Shaping a minibinder for a charged helical face of inositol-1-monophosphatase

A surface crowded with charges is awkward to bind, because its side chains are already comfortable in water. This site on inositol-1-monophosphatase, from the Bacteroidota/Chlorobiota group, is mostly helical, with arginines and acidic residues scattered among nonpolar ones. A binder has to make up for the water it displaces from both kinds of surface.

The target sequence was: MPLSAELSVAREAALDAASLIRARSAGFDRRDARTKTTHDLVTDVDEAAQRVILERLRGAFPEDAILAEEGGRDGARPLASGRRWIVDPLDGTTNFAHGVPPYAVSIALEDAGEIVVGVVAEVTSGETFCATRGGGLTVDGTPASVSHTEILDEALIATGFPFRDYSYARGYLETFETMIHATRGLRRHGSAAMDLAWTAAGRFDGFFEAGLAPWDVAAGVLLVREGGGTVTGIDGASHPVFSGGLVAAPPALHPAIVDACRPLAGAYASRSETTGERG

The starting binder, 90 residues long, was: DDLEDFLEEQGAHVIYESPSDERVFVARFRGLFVVIIIRDDDGRLRARITITRRLNGRPFRYRFDDEFDNDGDLDDLYDFIRDALDRFRR

Folding the sequences together gives this model.
């Protein structure tokens, strides 16, 4: 099977990192301030998880490039050629710091601009979402797919709030207000990787968010696509991994979410260029 | 450093050692994933070893906890670690 070695190594790397994160959370007492702050703990866990992942990836695929949240701050673009692993060792760090799931490991392989392997491992539950391009989506080895929801009125939609960059916040709030009125409900769980994984598996009907880095979403984009969903940038046209925002949903529902996101997409496109360095 | 060398002597390949006051070692041992956390708590060393075995992607976890006097003699800590690893050597 194509990409089976890549998927196997990525899955084992994600599971190792999840095991580490879980072991560190069991030893963590947020109320014990004698030796370490919550920020220092999160930083140490991110570094350790990244080291664990890269040890496996570099060991198995020494010629592949790495784009990772820790240590990577360049504006990323799709590759013209070659292979690159896109890694978020801990998505949902605020959730982790507060002891509130979900938080997850996200690993993707990009080949010449296309995401071809994706793994998201939810740390607390142990659920692992896997896909290869053309291979479909599995959850713990069982095939899964996006929901069959076709109209927004019946949809449970995941999202995330702007913070740190409020230049597009009014556009977000306009979209958010439309969605409150138009959907069955909204959920803000604190992990884009998990929002996409749950959308891919049909637990959420759709997802929208702006202000996202490639490592937040690269794996999830493939999961949704291999689950039979549609993924685009927030405007319905831009690159979903590298444009900073996206909409994911079943094909019949996707246009309605893009429509509702028009104020967000416009505001996000107009944001200040002077903050061009993003983590 | 001494503990890293000790772990390697036991056959545990160390992947990560924390630079912070809470000592964390991450290692591979005979196909198992090992996390060792050592904390100095008011003159006592508290140690936890978590060993994860995955069978068909499902994790099985084994946890070993103990405490030792922090008096400069680490023989009991090393024995504790060796004993935990030995359960998976045979």
């Amino acid at each position: 099977m194509p990409l089976s070695a890549e998927l196997s190594v990525a899955r084992e790397a994600a599971l190792d990192a999840a095991s580490l994160i879980r072991a560190r959370s069991a030893g963590f007492d947020r109320r014990d301030a004698r030796t370490k702050t919550t920020h220092d703990l999160v930083t140490d866990v991110d570094e350790a998880a990244q080291r664990v992942i890269l040890e496996r990836l570099r060991g198995a695929f020494p010629e592949d490039a790495i784009l990772a949240e820790e240590g990577g701050r360049d504006g990323a673009r799709p590759l013209a050629s070659g292979r690159r692993w896109i890694v978020d060792p801990l998505d949902g760090t605020t959730n982790f710091a507060h002891g509130v799931p979900p938080y997850a490991v996200s690993i993707a392989l990009e080949d010449a601009g296309e995401i071809v392997v994706g793994v998201v491992a939810e740390v607390t539950s142990g659920e692992t979402f896997c896909a290869t391009r053309g291979g479909g989506l599995t959850v713990d080895g069982t095939p899964a797919s996006v929901s069959h929801t076709e109209i927004l009125d019946e949809a449970l939609i995941a999202t995330g709030f702007p913070f740190r960059d409020y230049s597009y916040a009014r556009g977000y709030l306009e979209t958010f207000e439309t969605m409150i009125h138009a959907t069955r409900g909204l959920r803000r769980h604190g992990s884009a990787a998990m929002d996409l994984a749950w959308t891919a598996a049909g637990r959420f009907d759709g997802f929208f968010e702006a202000g996202l880095a490639p490592w937040d979403v690269a794996a999830g984009v493939l999961l949704v696509r291999e689950g039979g969903g549609t993924v685009t940038g927030i405007d319905g046209a831009s690159h979903p991994v590298f444009s900073g925002g996206l909409v994911a949903a079943p094909p019949a529902l996707h246009p309605a979410i893009v429509d509702a996101c028009r104020p967000l997409a416009g505001a996000y496109a107009s944001r200040s260029e002077t903050t061009g360095e993003r983590g | 450093d001494d503990l890293e060398d000790f772990l390697e002597e036991q056959g545990a390949h160390v992947i990560y050692e924390s630079p912070s006051d809470e000592r964390v070692f991450v290692a591979r041992f005979r196909g198992l994933f090992v996390v060792i956390i050592i904390r100095d708590d008011d003159g006592r060393l508290r140690a936890r070893i978590t060993i994860t075995r995955r069978l068909n992607g499902r994790p099985f976890r084994y946890r070993f906890d103990d405490e030792f006097d922090n008096d400069g003699d680490l023989d009991d800590l090393y024995d504790f670690i060796r004993d935990a690893l030995d359960r998976f050597r045979r």

Every structure and binding verdict here came from computation, not experiment. The binder laid its beta strands against the target's helices. Each candidate was made by swapping residues in the best binder so far, called the template.

The first candidate combined Y to L at position 16 with R to K at position 61. It was expected to be a much weaker binder and was dropped. The binder's Y16, on strand 1, had rested against target A48 and R51, while its R61 lay beside the like-charged target R22. The candidate could not be placed reliably on the target. Losing the broad tyrosine ring may have mattered, but the swaps were not separated.

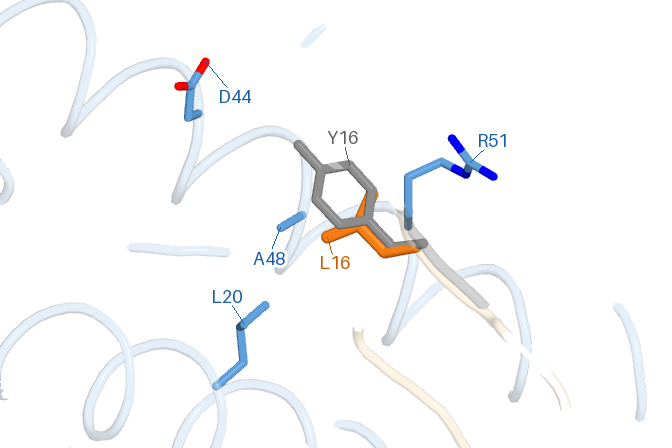
Y to L at position 16, overlaid on the earlier pose near target L20, D44, A48 and R51, with the old side chain gray, the new one orange and target residues blue. Only one of the repeated predictions is pictured each time, with dashes for its possible hydrogen bonds; some don't hold up in repeat predictions, and the text doesn't count them.

Next came V to I at position 26 and D to E at position 42. This too was expected to bind much more weakly, so the template stayed. Binder V26, on strand 2, had only grazed target L20 and V52, and loop residue D42 had no lasting partner. No dependable binding arrangement emerged, which those sparse contacts do not explain.

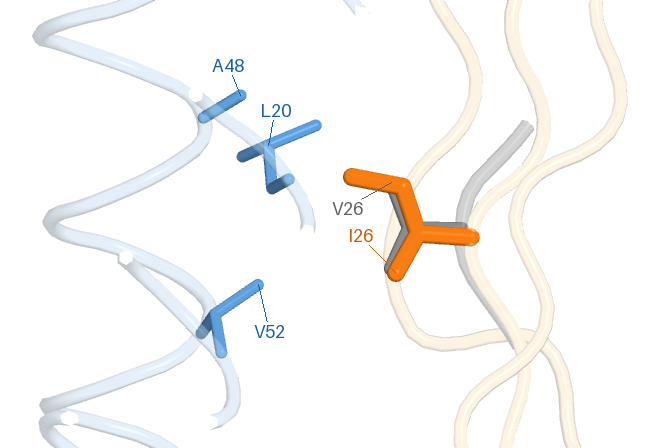
V to I at position 26, with target L20, A48 and V52.

Pairing R to Q at position 28 with I to V at position 37 gave a much weaker predicted binder, which was discarded. Binder R28 had formed salt bridges with target D16 and E55, and binder I37 had leaned on target R24. Glutamine removes the charge and valine shortens the nonpolar reach, so either could explain why the model found no convincing fit.

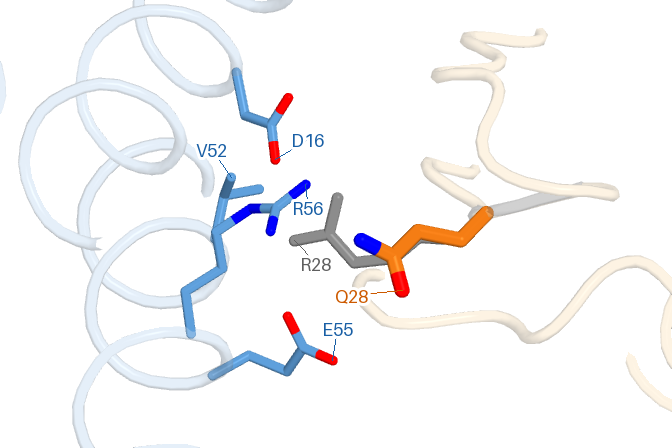
R to Q at position 28, overlaid on the earlier pose near target D16, V52, E55 and R56.

Another candidate carried V to M at position 24 and F to L at position 33. Expected to be a stronger binder, it became the template. On strand 2, methionine kept valine's contact with target R24 and also reached target D44. On strand 3, leucine held on to target D16 and V52 but covered less than the ring had. Nearby, binder Y16 gained a hydrogen bond to target D44. Methionine's longer, flexible chain may have helped seat that region.

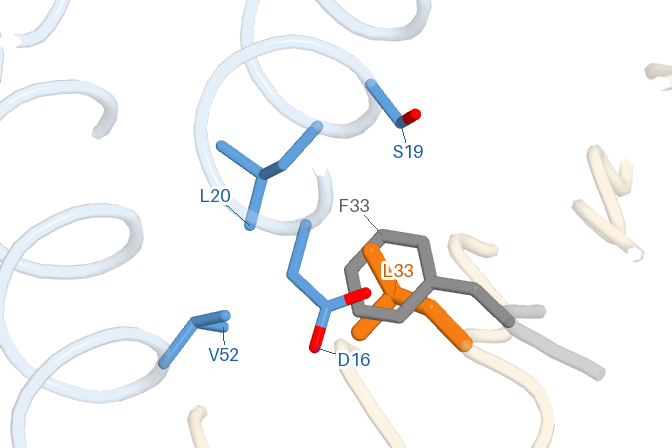
F to L at position 33, with target D16, S19, L20 and V52.

With I to L at position 15 and R to P at position 39, the prediction was a much weaker binder, and neither swap was kept. Binder I15 had touched target R51, V52 and E55, while binder R39 had met target F28 and D32. The candidate had no trustworthy placement. Proline lacks the backbone NH used in strand pairing, and leucine favors strands less than isoleucine does, so either might have unsettled the sheet.

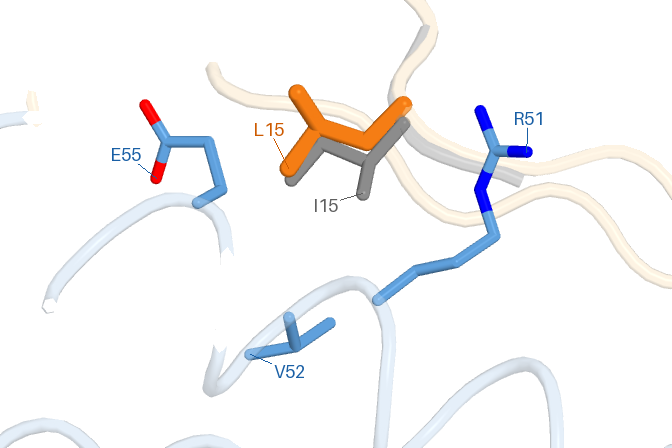
I to L at position 15, with target R51, V52 and E55.

A lone swap, R to L at position 39, was expected to make a stronger binder and joined the template. Leucine gave up the salt bridge to target D32 but stayed against target F28, which binder R48 now touched too. The aromatic ring apparently suited a nonpolar neighbor that, unlike proline, fits comfortably in a strand.

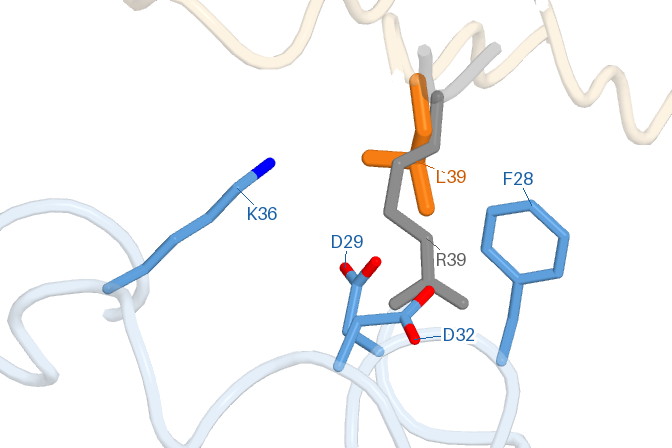
R to L at position 39, with target F28, D29, D32 and K36.

Then came R to F at position 54 with R to Y at position 61. The pair was predicted to strengthen binding, and both were carried forward. On strand 4, phenylalanine traded salt bridges with target E12 and D16 for close contact with E12, while still touching target L15. On strand 5, tyrosine settled against target S19. The old arginines had sat near target R56 and R22 respectively, so relief of repulsion may have contributed, though neither swap was tested alone. Hydrogen bonds also appeared from binder T52 to target S19 and between the binder's G57 backbone and target R11.

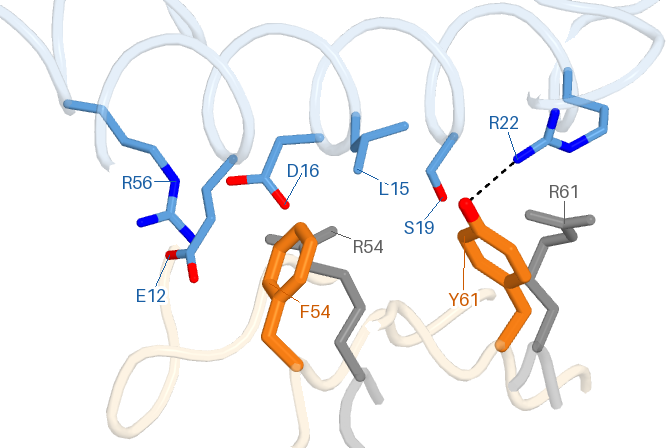
R to F at position 54 and R to Y at position 61, with target E12, L15, D16, S19, R22 and R56.

Swapping E to P at position 22 was expected to leave a much weaker binder, so the glutamate stayed. In the template this loop residue only brushed target K36. Proline brushed target R24 and K36, and the whole binder shifted. With so little direct contact at stake, proline's rigid backbone was a plausible cause.

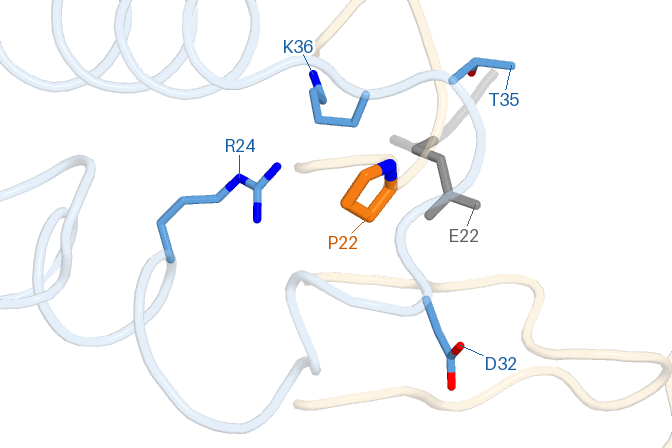
E to P at position 22, with target R24, D32, T35 and K36.

The candidate with I to A at position 15 was expected to be a far weaker binder and was set aside. Isoleucine had lain against target R51 and E55, which alanine scarcely reached, and binder Y16 lost its hydrogen bond to target D44. Those long target side chains have nonpolar stems, probably better covered by isoleucine. Given the earlier leucine candidate, shape may have mattered as well as size.

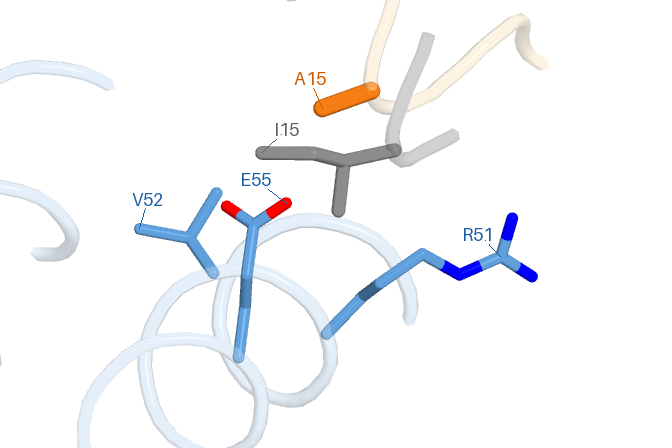
I to A at position 15, with target R51, V52 and E55.

R to K at position 28 arrived together with R to N at position 46. Predicted binding was much weaker, and the template stood. Lysine kept the salt bridge to target D16 but lost the one to target E55. Asparagine, on strand 4, made fuller contact with target F28 than arginine had. At position 28, arginine's broad charged tip may span the acidic pair better than lysine or glutamine can, although the second swap clouds that reading.

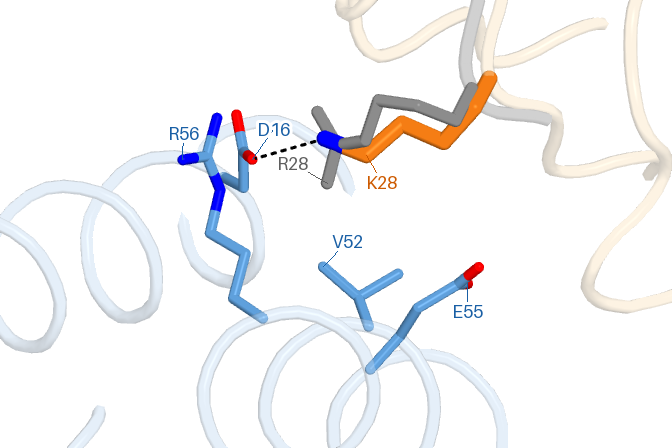
R to K at position 28, with target D16, V52, E55 and R56.

M to V at position 24 restored the starting residue. The result was expected to be a much weaker binder, so methionine remained. Valine still touched target R24 but fell short of target D44, and binder Y16 again lost its hydrogen bond there. This isolated methionine's value in the current template, while leaving that of leucine at position 33 unsettled.

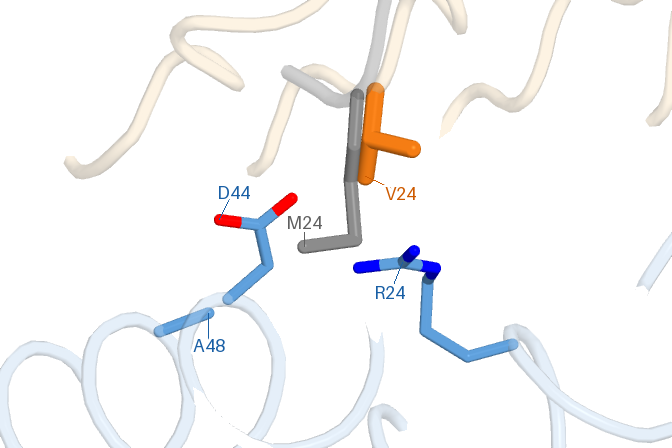
M to V at position 24, with target R24, D44 and A48.

After Y to M at position 16, the binder was predicted to be much weaker, and the swap was rejected. Methionine preserved contact with target E47, A48 and R51 but lost target D44 altogether. Like the leucine tried earlier, it has neither ring nor hydroxyl, suggesting that nonpolar bulk alone was not enough here.

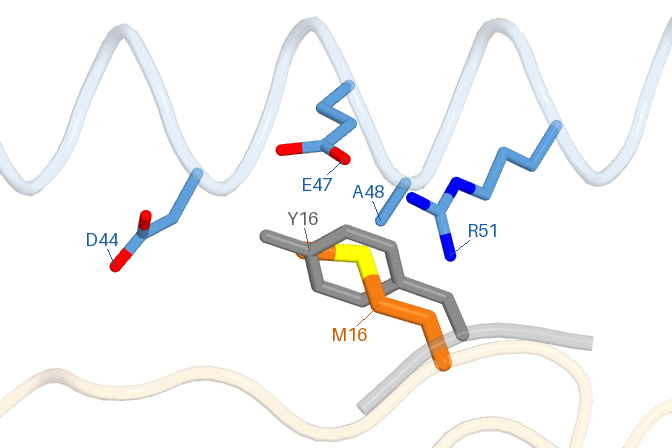
Y to M at position 16, with target D44, E47, A48 and R51.

Combining I to V at position 38 with R to E at position 58 produced an expected stronger binder, which took over as the template. Position 38 had no persistent target contact before or after. Position 58, on strand 5, went from having none to lightly touching target R11. A negative charge near that arginine could have helped, but such faint contact cannot settle which swap mattered.

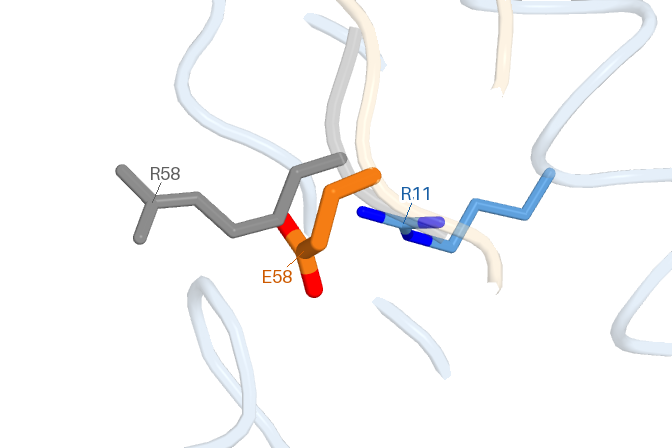
R to E at position 58, with target R11.

V to T at position 26 was tried alongside I to Q at position 37. This candidate was expected to bind far more weakly and was not adopted. In the template, binder V26 lay against target L20, and binder I37 against target A23, R24 and F28. The candidate could not be positioned with any certainty. Both swaps put polar groups into largely nonpolar contacts, perhaps making them costly to bury. The earlier nonpolar replacements hinted that shape counted too.

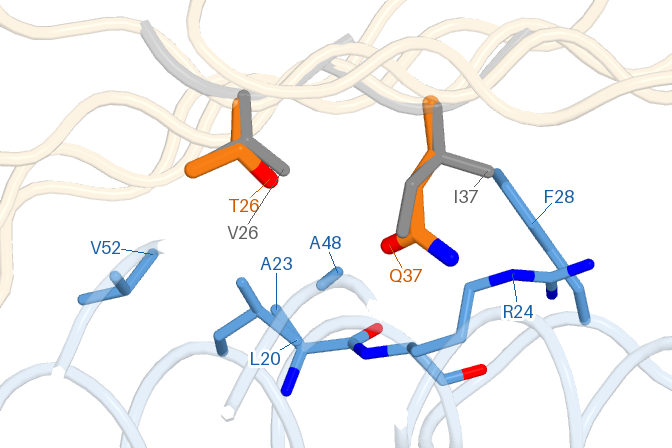
I to Q at position 37 and V to T at position 26, overlaid on the earlier pose near target L20, A23, R24, F28, A48 and V52.

The best design overall carried M24, L33, V38, L39, F54, E58 and Y61. It was expected to be a much stronger binder than the starting design, and its interface was modelled with confidence.

Its sequence was: DDLEDFLEEQGAHVIYESPSDERMFVARFRGLLVVIIVLDDDGRLRARITITRFLNGEPFYYRFDDEFDNDGDLDDLYDFIRDALDRFRR

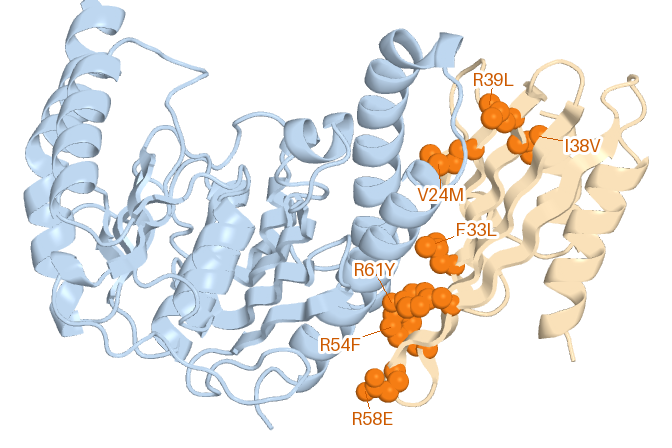
The final complex, with the target pale blue, the binder pale orange and side chains that differ from the start as orange spheres.

For this target, the predictions favored a sheet offering well-fitted nonpolar side chains and selected polar partners. Single swaps gave the clearest support: isoleucine at binder position 15 against target R51 and E55, tyrosine at 16 hydrogen bonding to target D44, methionine at 24 reaching that same aspartate, and leucine at 39 beside target F28.

Paired swaps pointed more tentatively to arginine at binder position 28 between target D16 and E55, valine at 26 and isoleucine at 37 over the nonpolar patch, and aromatic rings at 54 and 61 in place of arginines near the target's own positive charges. The predictions argued against shortening the contacting side chains at 15 and 24, adding polarity at 26 and 37, or introducing proline at 22 and possibly 39. Even chemically similar replacements were often poorly tolerated.